The binder covers a surface made largely of beta strands on a 4'-phosphopantetheinyl transferase family protein from Lactiplantibacillus. This surface takes in the target's N-terminal strand, a second stretch of strand near its C-terminus, and the neighbouring loops and helix.

Target sequence: MTVKVRWQRVAAQSPRQLKRVQHQTGCQLLTTLAQTEVAYHRLGQPYLPRYPQLGVSVSHSATLVVVVLADQAVGVDVEHQRSVDWTRYRRAFTAVEWAYLVQQADDQRADLAWRLWTAKEAVLKLQGRGLTRSPRRVQVTLPELTWAVDGQRRYQLSRLELPGHYVGTLAREV

Starting design, a 72-residue minibinder: MNVLELFAWLREVFNDPKHDYPVAIMYEDDEPTVYLLDSKTGEFKPNRELIRKLLKKKGISEEEFYRRLRSA

Modelled complex:
């Protein structure tokens, strides 16, 4: 797999304006990165009509916007690491994943939960499923988080080097 | 060079019969940094020594390689 990655920080005066700026910036970065027409599926997923074999994905969280262009189908998810009560999201994790999470020290557990979350979301984005498929169905291998499976489909996972307190996962089907 | 030509070239440069290295080109202020996937950790890492070795095997200088990435 060969992938181009570009990210940009954004600023806005309100949460509503921030969402618009995130979206607009993602579209601009993707158009610049791809240098070809970008189209969108009904559920909002970008694709390249002229190069259907190439993959594109966009993700944003807080003040960071990340765009990805690859030589195959790809999914990306980024999240600003923030305080979350992960027990409220328990059903997003398999029993094995949850058991491993609760065994970690507090700071390591929070980081691992974000890494698991972004891995699952990256796979769901790659599948074009978004919110229509439970993150629990995407099983992430532990302790390395280098693979994910969903039924018979297998995915390679990669971590992106991102600034500040951001976690980012890239997924490709293998 | 278009995106298909860039990807085809990068696949050719990093083609290694023993290992498949996923490659990420990360741009910051239009300056590219090349990352190779460490399959043990799942991290893209700037492995400059390995990149230099692979370029030398293909007869490509580092200077020529990065010049081409900047212009791509």
């Amino acid at each position: 797999m060969t992938v181009k990655v570009r990210w940009q920080r954004v600023a806005a005066q309100s949460p509503r304006q921030l969402k618009r700026v995130q979206h607009q910036t993602g579209c601009q970065l993707l158009t610049t990165l791809a240098q070809t027409e970008v189209a969108y599926h009904r559920l909002g997923q970008p694709y390249l009509p002229r190069y259907p074999q190439l993959g594109v994905s966009v993700s944003h969280s807080a003040t960071l916007v990340v765009v990805v262009l690859a030589d195959q189908a790809v999914g990306v998810d980024v999240e600003h690491q923030r305080s979350v009560d992960w027990t409220r999201y328990r059903r997003a994790f398999t029993a094995v994943e949850w058991a491993y999470l609760v065994q970690q020290a507090d700071d390591q557990r929070a980081d691992l939960a974000w890494r698991l979350w972004t891995a699952k979301e990256a796979v769901l984005k790659l599948q074009g499923r978004g919110l229509t498929r439970s993150p629990r169905r995407v099983q992430v291998t532990l302790p390395e988080l280098t693979w994910a499976v969903d039924g018979q489909r297998r995915y390679q996972l990669s971590r992106l080097e991102l600034p500040g307190h951001y976690v980012g996962t890239l997924a490709r089907e293998v | 060079m278009n995106v298909l030509e860039l990807f085809a070239w990068l696949r050719e440069v990093f083609n290694d019969p023993k290992h498949d290295y996923p490659v990420a080109i990360m741009y910051e202020d239009d300056e590219p940094t090349v990352y190779l996937l460490d399959s043990k950790t799942g991290e893209f890492k700037p492995n400059r020594e390995l990149i230099r070795k692979l370029l030398k095997k293909k007869g490509i200088s580092e200077e020529e390689f990065y010049r081409r990435l900047r212009s791509a």

All structures here are computed, and every reported effect comes from a model's assessment of the interface, not from measurement.

Initially, the binder's first strand pairs with the target's N-terminal strand and its third strand pairs with target Arg159. Its first helix lies against target Tyr51, Leu54 and Leu69.

Introduced into the binder's first strand, Glu28Phe improves predicted binding. Both side chains pack on target Trp7, but an aromatic ring may suit that indole better than a carboxylate does. Binder Ile25 also gains contact with target Lys4, and binder Tyr27 with target Leu33. This candidate becomes the best design so far.

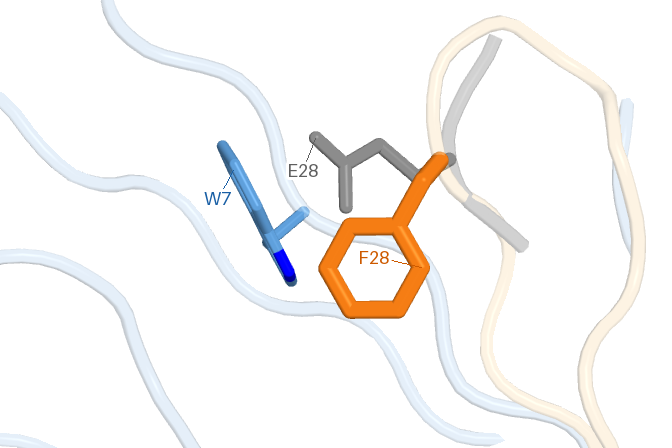
Glu28Phe beside target Trp7, with the old side chain in gray, the new one in orange and target residues in blue. In every panel, a dashed line is a polar contact in that particular model; the text goes by what most predictions agree on, which may be fewer bonds.

The Val23Ile form is predicted to grip the target less tightly. This first-strand position keeps its backbone hydrogen bonds to target Met1 and Val3, but the new Ile25 and Tyr27 contacts disappear. The extra methylene may nudge the paired strands out of their fit. Val23 stays.

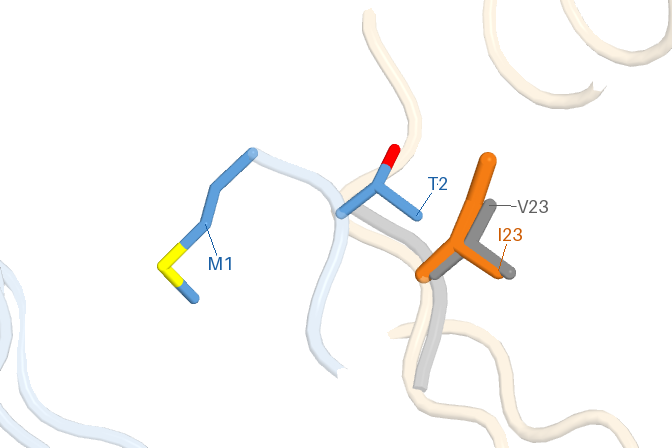
Val23Ile with target Met1 and Thr2.

With Leu4Trp, Leu6Arg and Arg11Lys in the first helix, computed binding goes up against the best design so far. Trp4 keeps leucine's contacts with target Tyr51 and Leu54, and its broader ring also reaches Gln53. Binder Arg6 trades packing on target Lys4 for a hydrogen bond to Gln35, while Lys11 gives up the salt bridge to target Asp71. The new contacts plausibly outweigh the losses, though no single mutation can be credited. All three are carried forward.

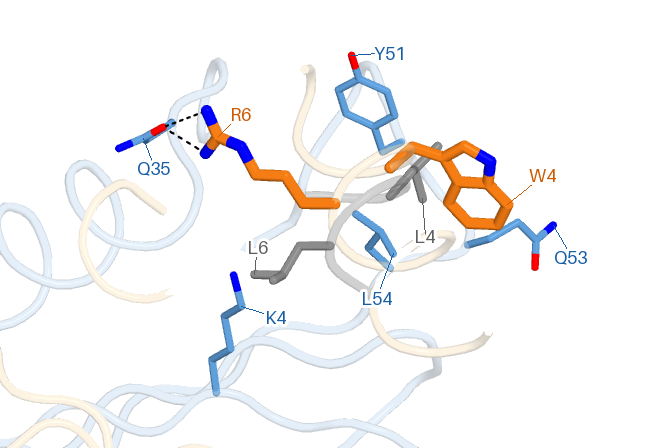
Leu4Trp and Leu6Arg with target Lys4, Gln35, Tyr51, Gln53 and Leu54.

Val3Leu, Tyr35Gln, Phe44Met and Ala72Leu render the binder far less sticky in the model. Leu3 keeps valine's partners, and the C-terminal residue 72 remains peripheral. In the second strand, Gln35 loses tyrosine's hydrogen bond and packing with target Glu161. In the third, Met44 makes a backbone bond to target Arg159 but loses Leu170, perhaps because a flexible chain fills that hydrophobic patch less well than a ring. The set is dropped.

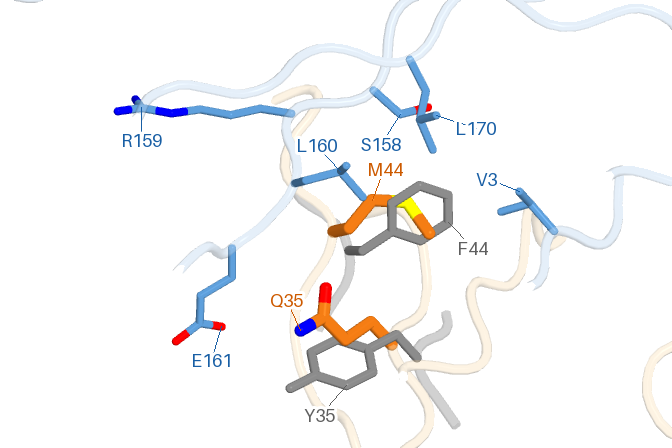
Phe44Met and Tyr35Gln near target Ser158, Arg159, Leu160, Glu161 and Leu170.

As a result of Lys40Ile, predicted affinity is lost. Either side chain in this binder loop only grazes target Glu144 and Thr146, so the contacts do not explain the decline. Lys40 stays.

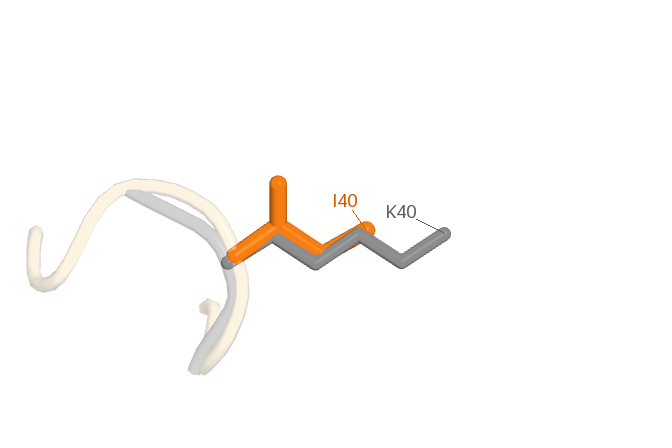
Lys40Ile, with no target residue close enough to be drawn.

Introducing Met26Ala, Phe28Gln, Asp30Gly and Tyr35Leu severely impairs modelled binding. Ala26 and Gln28 scarcely reach target Val5 and Trp7, where their predecessors packed. Gly30 cannot form aspartate's salt bridge to target Arg6, and Leu35 lets go of target Glu161. Their combined loss probably drives the result, and none is kept.

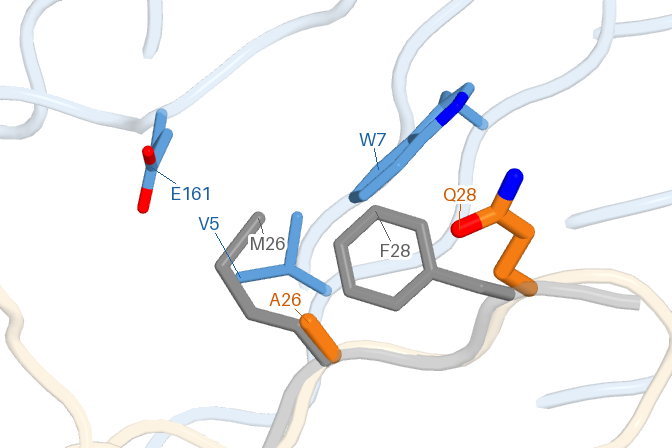
Met26Ala and Phe28Gln with target Val5, Trp7 and Glu161.

The form carrying Val23Leu, Met26Ser, Tyr27Ala and Ala72Leu is expected to grip far less tightly. The model cannot place it reliably, so only the old contacts offer clues. Met26 covered target Val5 and Tyr27 lay against target Lys4 and Arg6, surfaces that serine and alanine are probably too small to cover. The candidate is set aside.

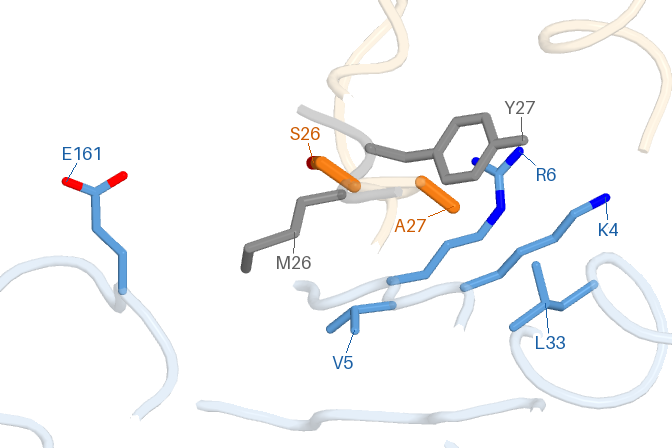
Tyr27Ala and Met26Ser laid onto the earlier design's pose, near target Lys4, Val5, Arg6 and Leu33.

With Arg6Ala, Ile25Met and Ser39Lys, predicted binding falls sharply. Met25 preserves isoleucine's backbone bonds and its packing on target Lys4, and Lys39 stays at the fringe. Ala6 loses the hydrogen bond to target Gln35, and binder Asn2 and Val3 come away from target Tyr51. The first helix may have shifted, though the cause is not isolated. None is retained.

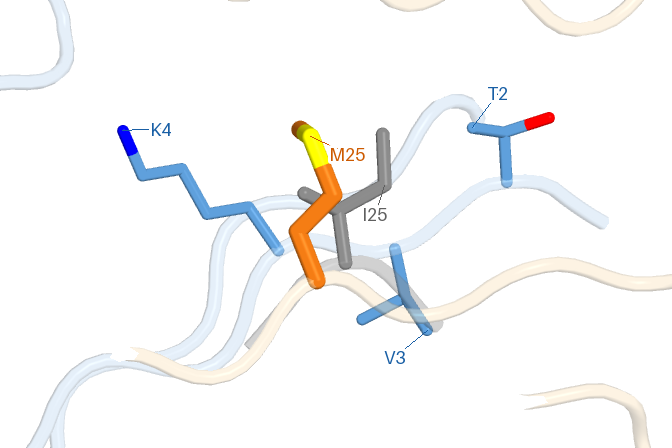
Ile25Met with target Thr2, Val3 and Lys4.

Val23Tyr alone makes the modelled binder far less sticky, and leaves it without a dependable bound position. Valine sat where the strands pair at target Met1 and Val3. Together with the isoleucine result, this suggests there is little room for a larger side chain. Val23 again stays.

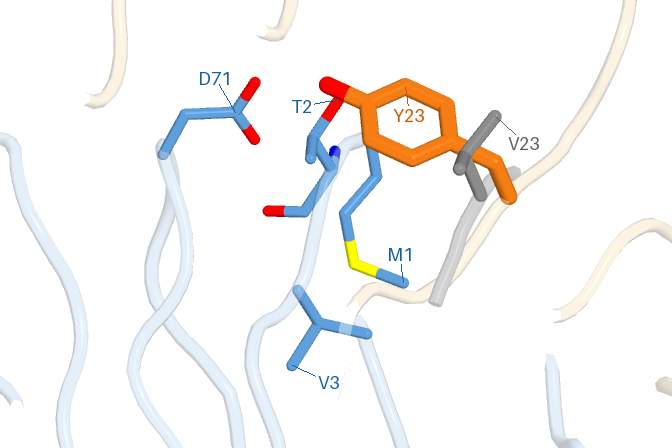
Val23Tyr laid onto the earlier design's pose, with target Met1, Thr2, Val3 and Asp71.

Following Asn2Leu, Trp4Tyr, Pro22Asp and Ala24Gln, much computed affinity is lost. In the first strand, Asp22 gains a backbone contact with target Met1 and a salt bridge to Arg172, while Gln24 packs on target Val3 and Val5. However, Leu2 only brushes target Tyr51, and Tyr4 reaches Tyr51 but no longer Gln53 or Leu54. The added contacts apparently cannot make up for the losses, and the set is discarded.

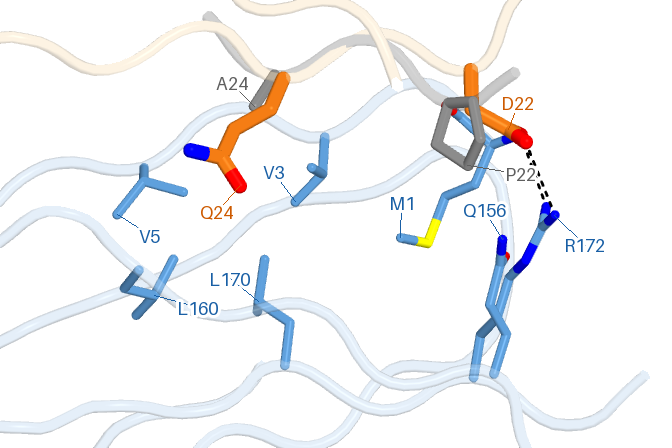
Pro22Asp and Ala24Gln near target Met1, Val3, Val5 and Arg172.

Introduced alone, Ile25Val greatly impairs predicted binding. The backbone bonds to target Val3 and Val5 survive, but the shorter side chain no longer packs on target Lys4, and binder Phe7 loses target Leu54. Isoleucine's extra carbon may help seat both strand and helix, so it stays.

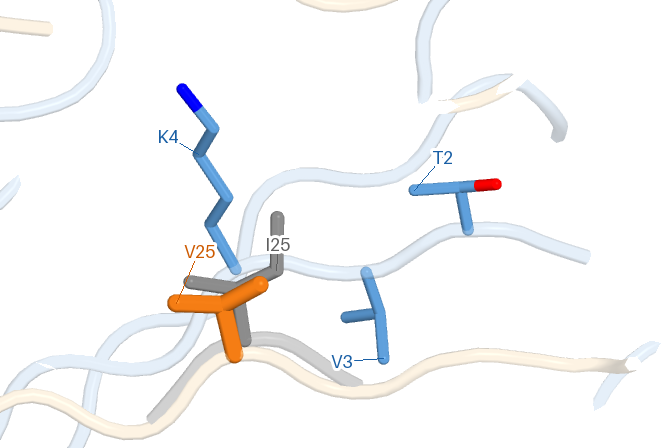
Ile25Val with target Thr2, Val3 and Lys4.

The Val23Ile, Ile25Val and Phe28Glu form grips less tightly in the model. Val25 again misses target Lys4, while Glu28 still packs on target Trp7 and Ile23 now touches target Thr2. The decline is milder than with Ile25Val alone, possibly because the larger residue 23 partly offsets the smaller residue 25. The best design so far is unchanged.

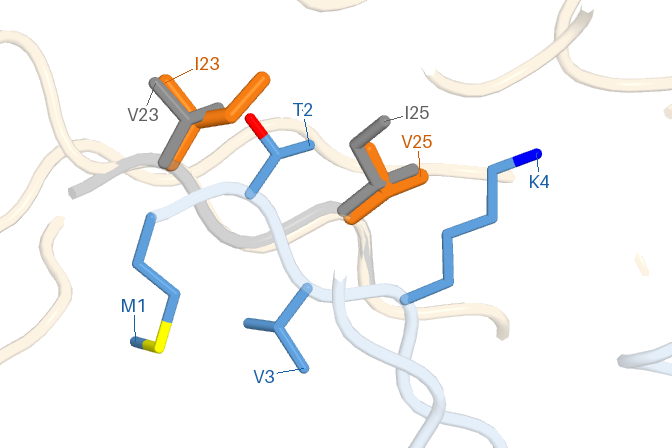
Ile25Val and Val23Ile with target Met1, Thr2, Val3 and Lys4.

With Pro22Ser, Phe28Glu, Gly42Asn and Glu43Ser, predicted binding rises. In the third strand, Asn42 keeps glycine's backbone bond to target Arg159, adds hydrogen bonds to the backbone of Leu145 and Leu157, and packs on Thr146. Ser43 still packs on Arg159 but loses the salt bridge. Ser22 and Glu28 make only faint contact with target Met1 and Trp7, and binder Tyr35 releases target Glu161. All four mutations are carried forward, so Phe28 is evidently dispensable in this setting.

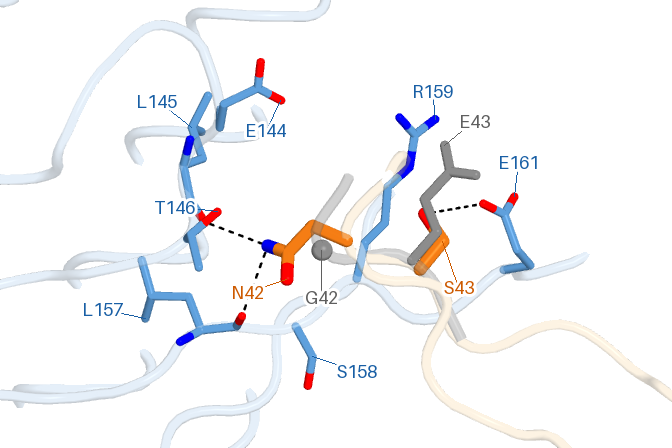
Gly42Asn and Glu43Ser near target Leu145, Thr146, Leu157 and Arg159.

Asn42Gly leaves the binder about as sticky as before in the model. Asparagine's extra contacts vanish, but the backbone bond to target Arg159 remains. Binder Ser22 and Ser43 gain hydrogen bonds to target Met1 and Arg159, which may compensate. The preceding improvement therefore does not seem to require Asn42, although the design keeps it.

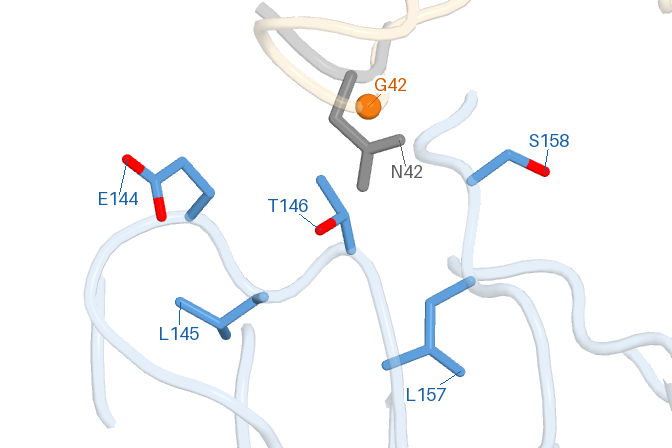
Asn42Gly with target Leu145, Thr146, Leu157 and Ser158.

As a result of Glu28Arg, Asp30Asn, Leu37Val and Ser71Ala, predicted affinity drops steeply. Arg28 stays marginal at target Trp7, and Ala71 in the third helix gains a backbone bond to target Gln35. Asn30 reduces the salt bridge with target Arg6 to a hydrogen bond, while Val37 largely withdraws from target Ser158. Removing negative charge and adding positive charge near that arginine is a plausible cause, though not an isolated one. The set is dropped.

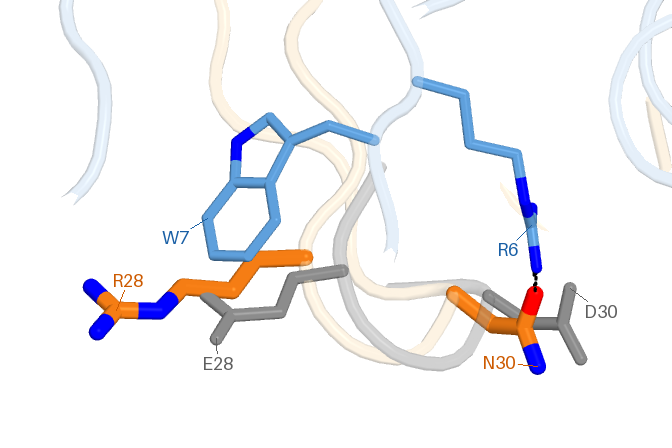
Asp30Asn and Glu28Arg with target Arg6 and Trp7.

The best design overall carries Leu4Trp, Leu6Arg, Arg11Lys, Pro22Ser, Gly42Asn and Glu43Ser. It has a confidently modelled interface and is predicted to bind far better than the start.

Final design: MNVWERFAWLKEVFNDPKHDYSVAIMYEDDEPTVYLLDSKTNSFKPNRELIRKLLKKKGISEEEFYRRLRSA

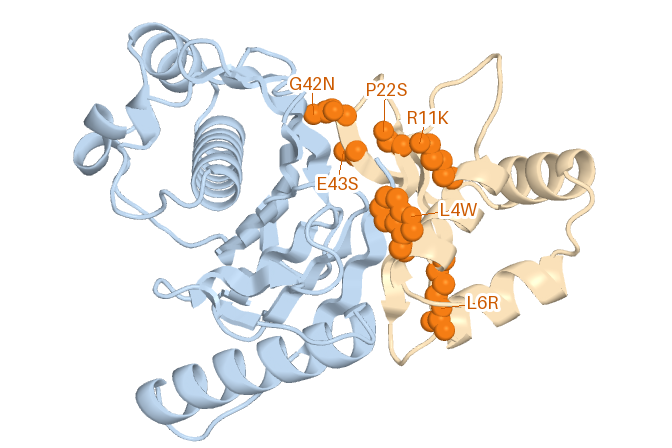
The final complex, with the target in pale blue, the binder in pale orange and side chains that differ from the start as orange spheres.

The predictions favor a binder that pairs its backbone with the target at both Met1 to Val5 and Arg159. The clearest side-chain preferences are a compact valine at binder position 23 and an isoleucine at 25 that reaches target Lys4. Enlarging the first or shortening the second is disfavored, as is isoleucine in place of Lys40.

The remaining advice rests on modelled contacts and grouped mutations. The predictions favor large aromatics, Trp4 and Phe7, around target Leu54, with binder Arg6 bonding to target Gln35. They also favor substantial side chains at Met26 and Tyr27 along the paired strand, acidic Asp30 opposite target Arg6, and hydrophobic Leu37 and Phe44 over target Ser158. Positions 28 and 42 look more forgiving, and the salt bridges from positions 11 and 43 appear expendable. The main thing to avoid is stripping packing or charge from the central contacts, since new contacts elsewhere do not reliably repay that loss in the model.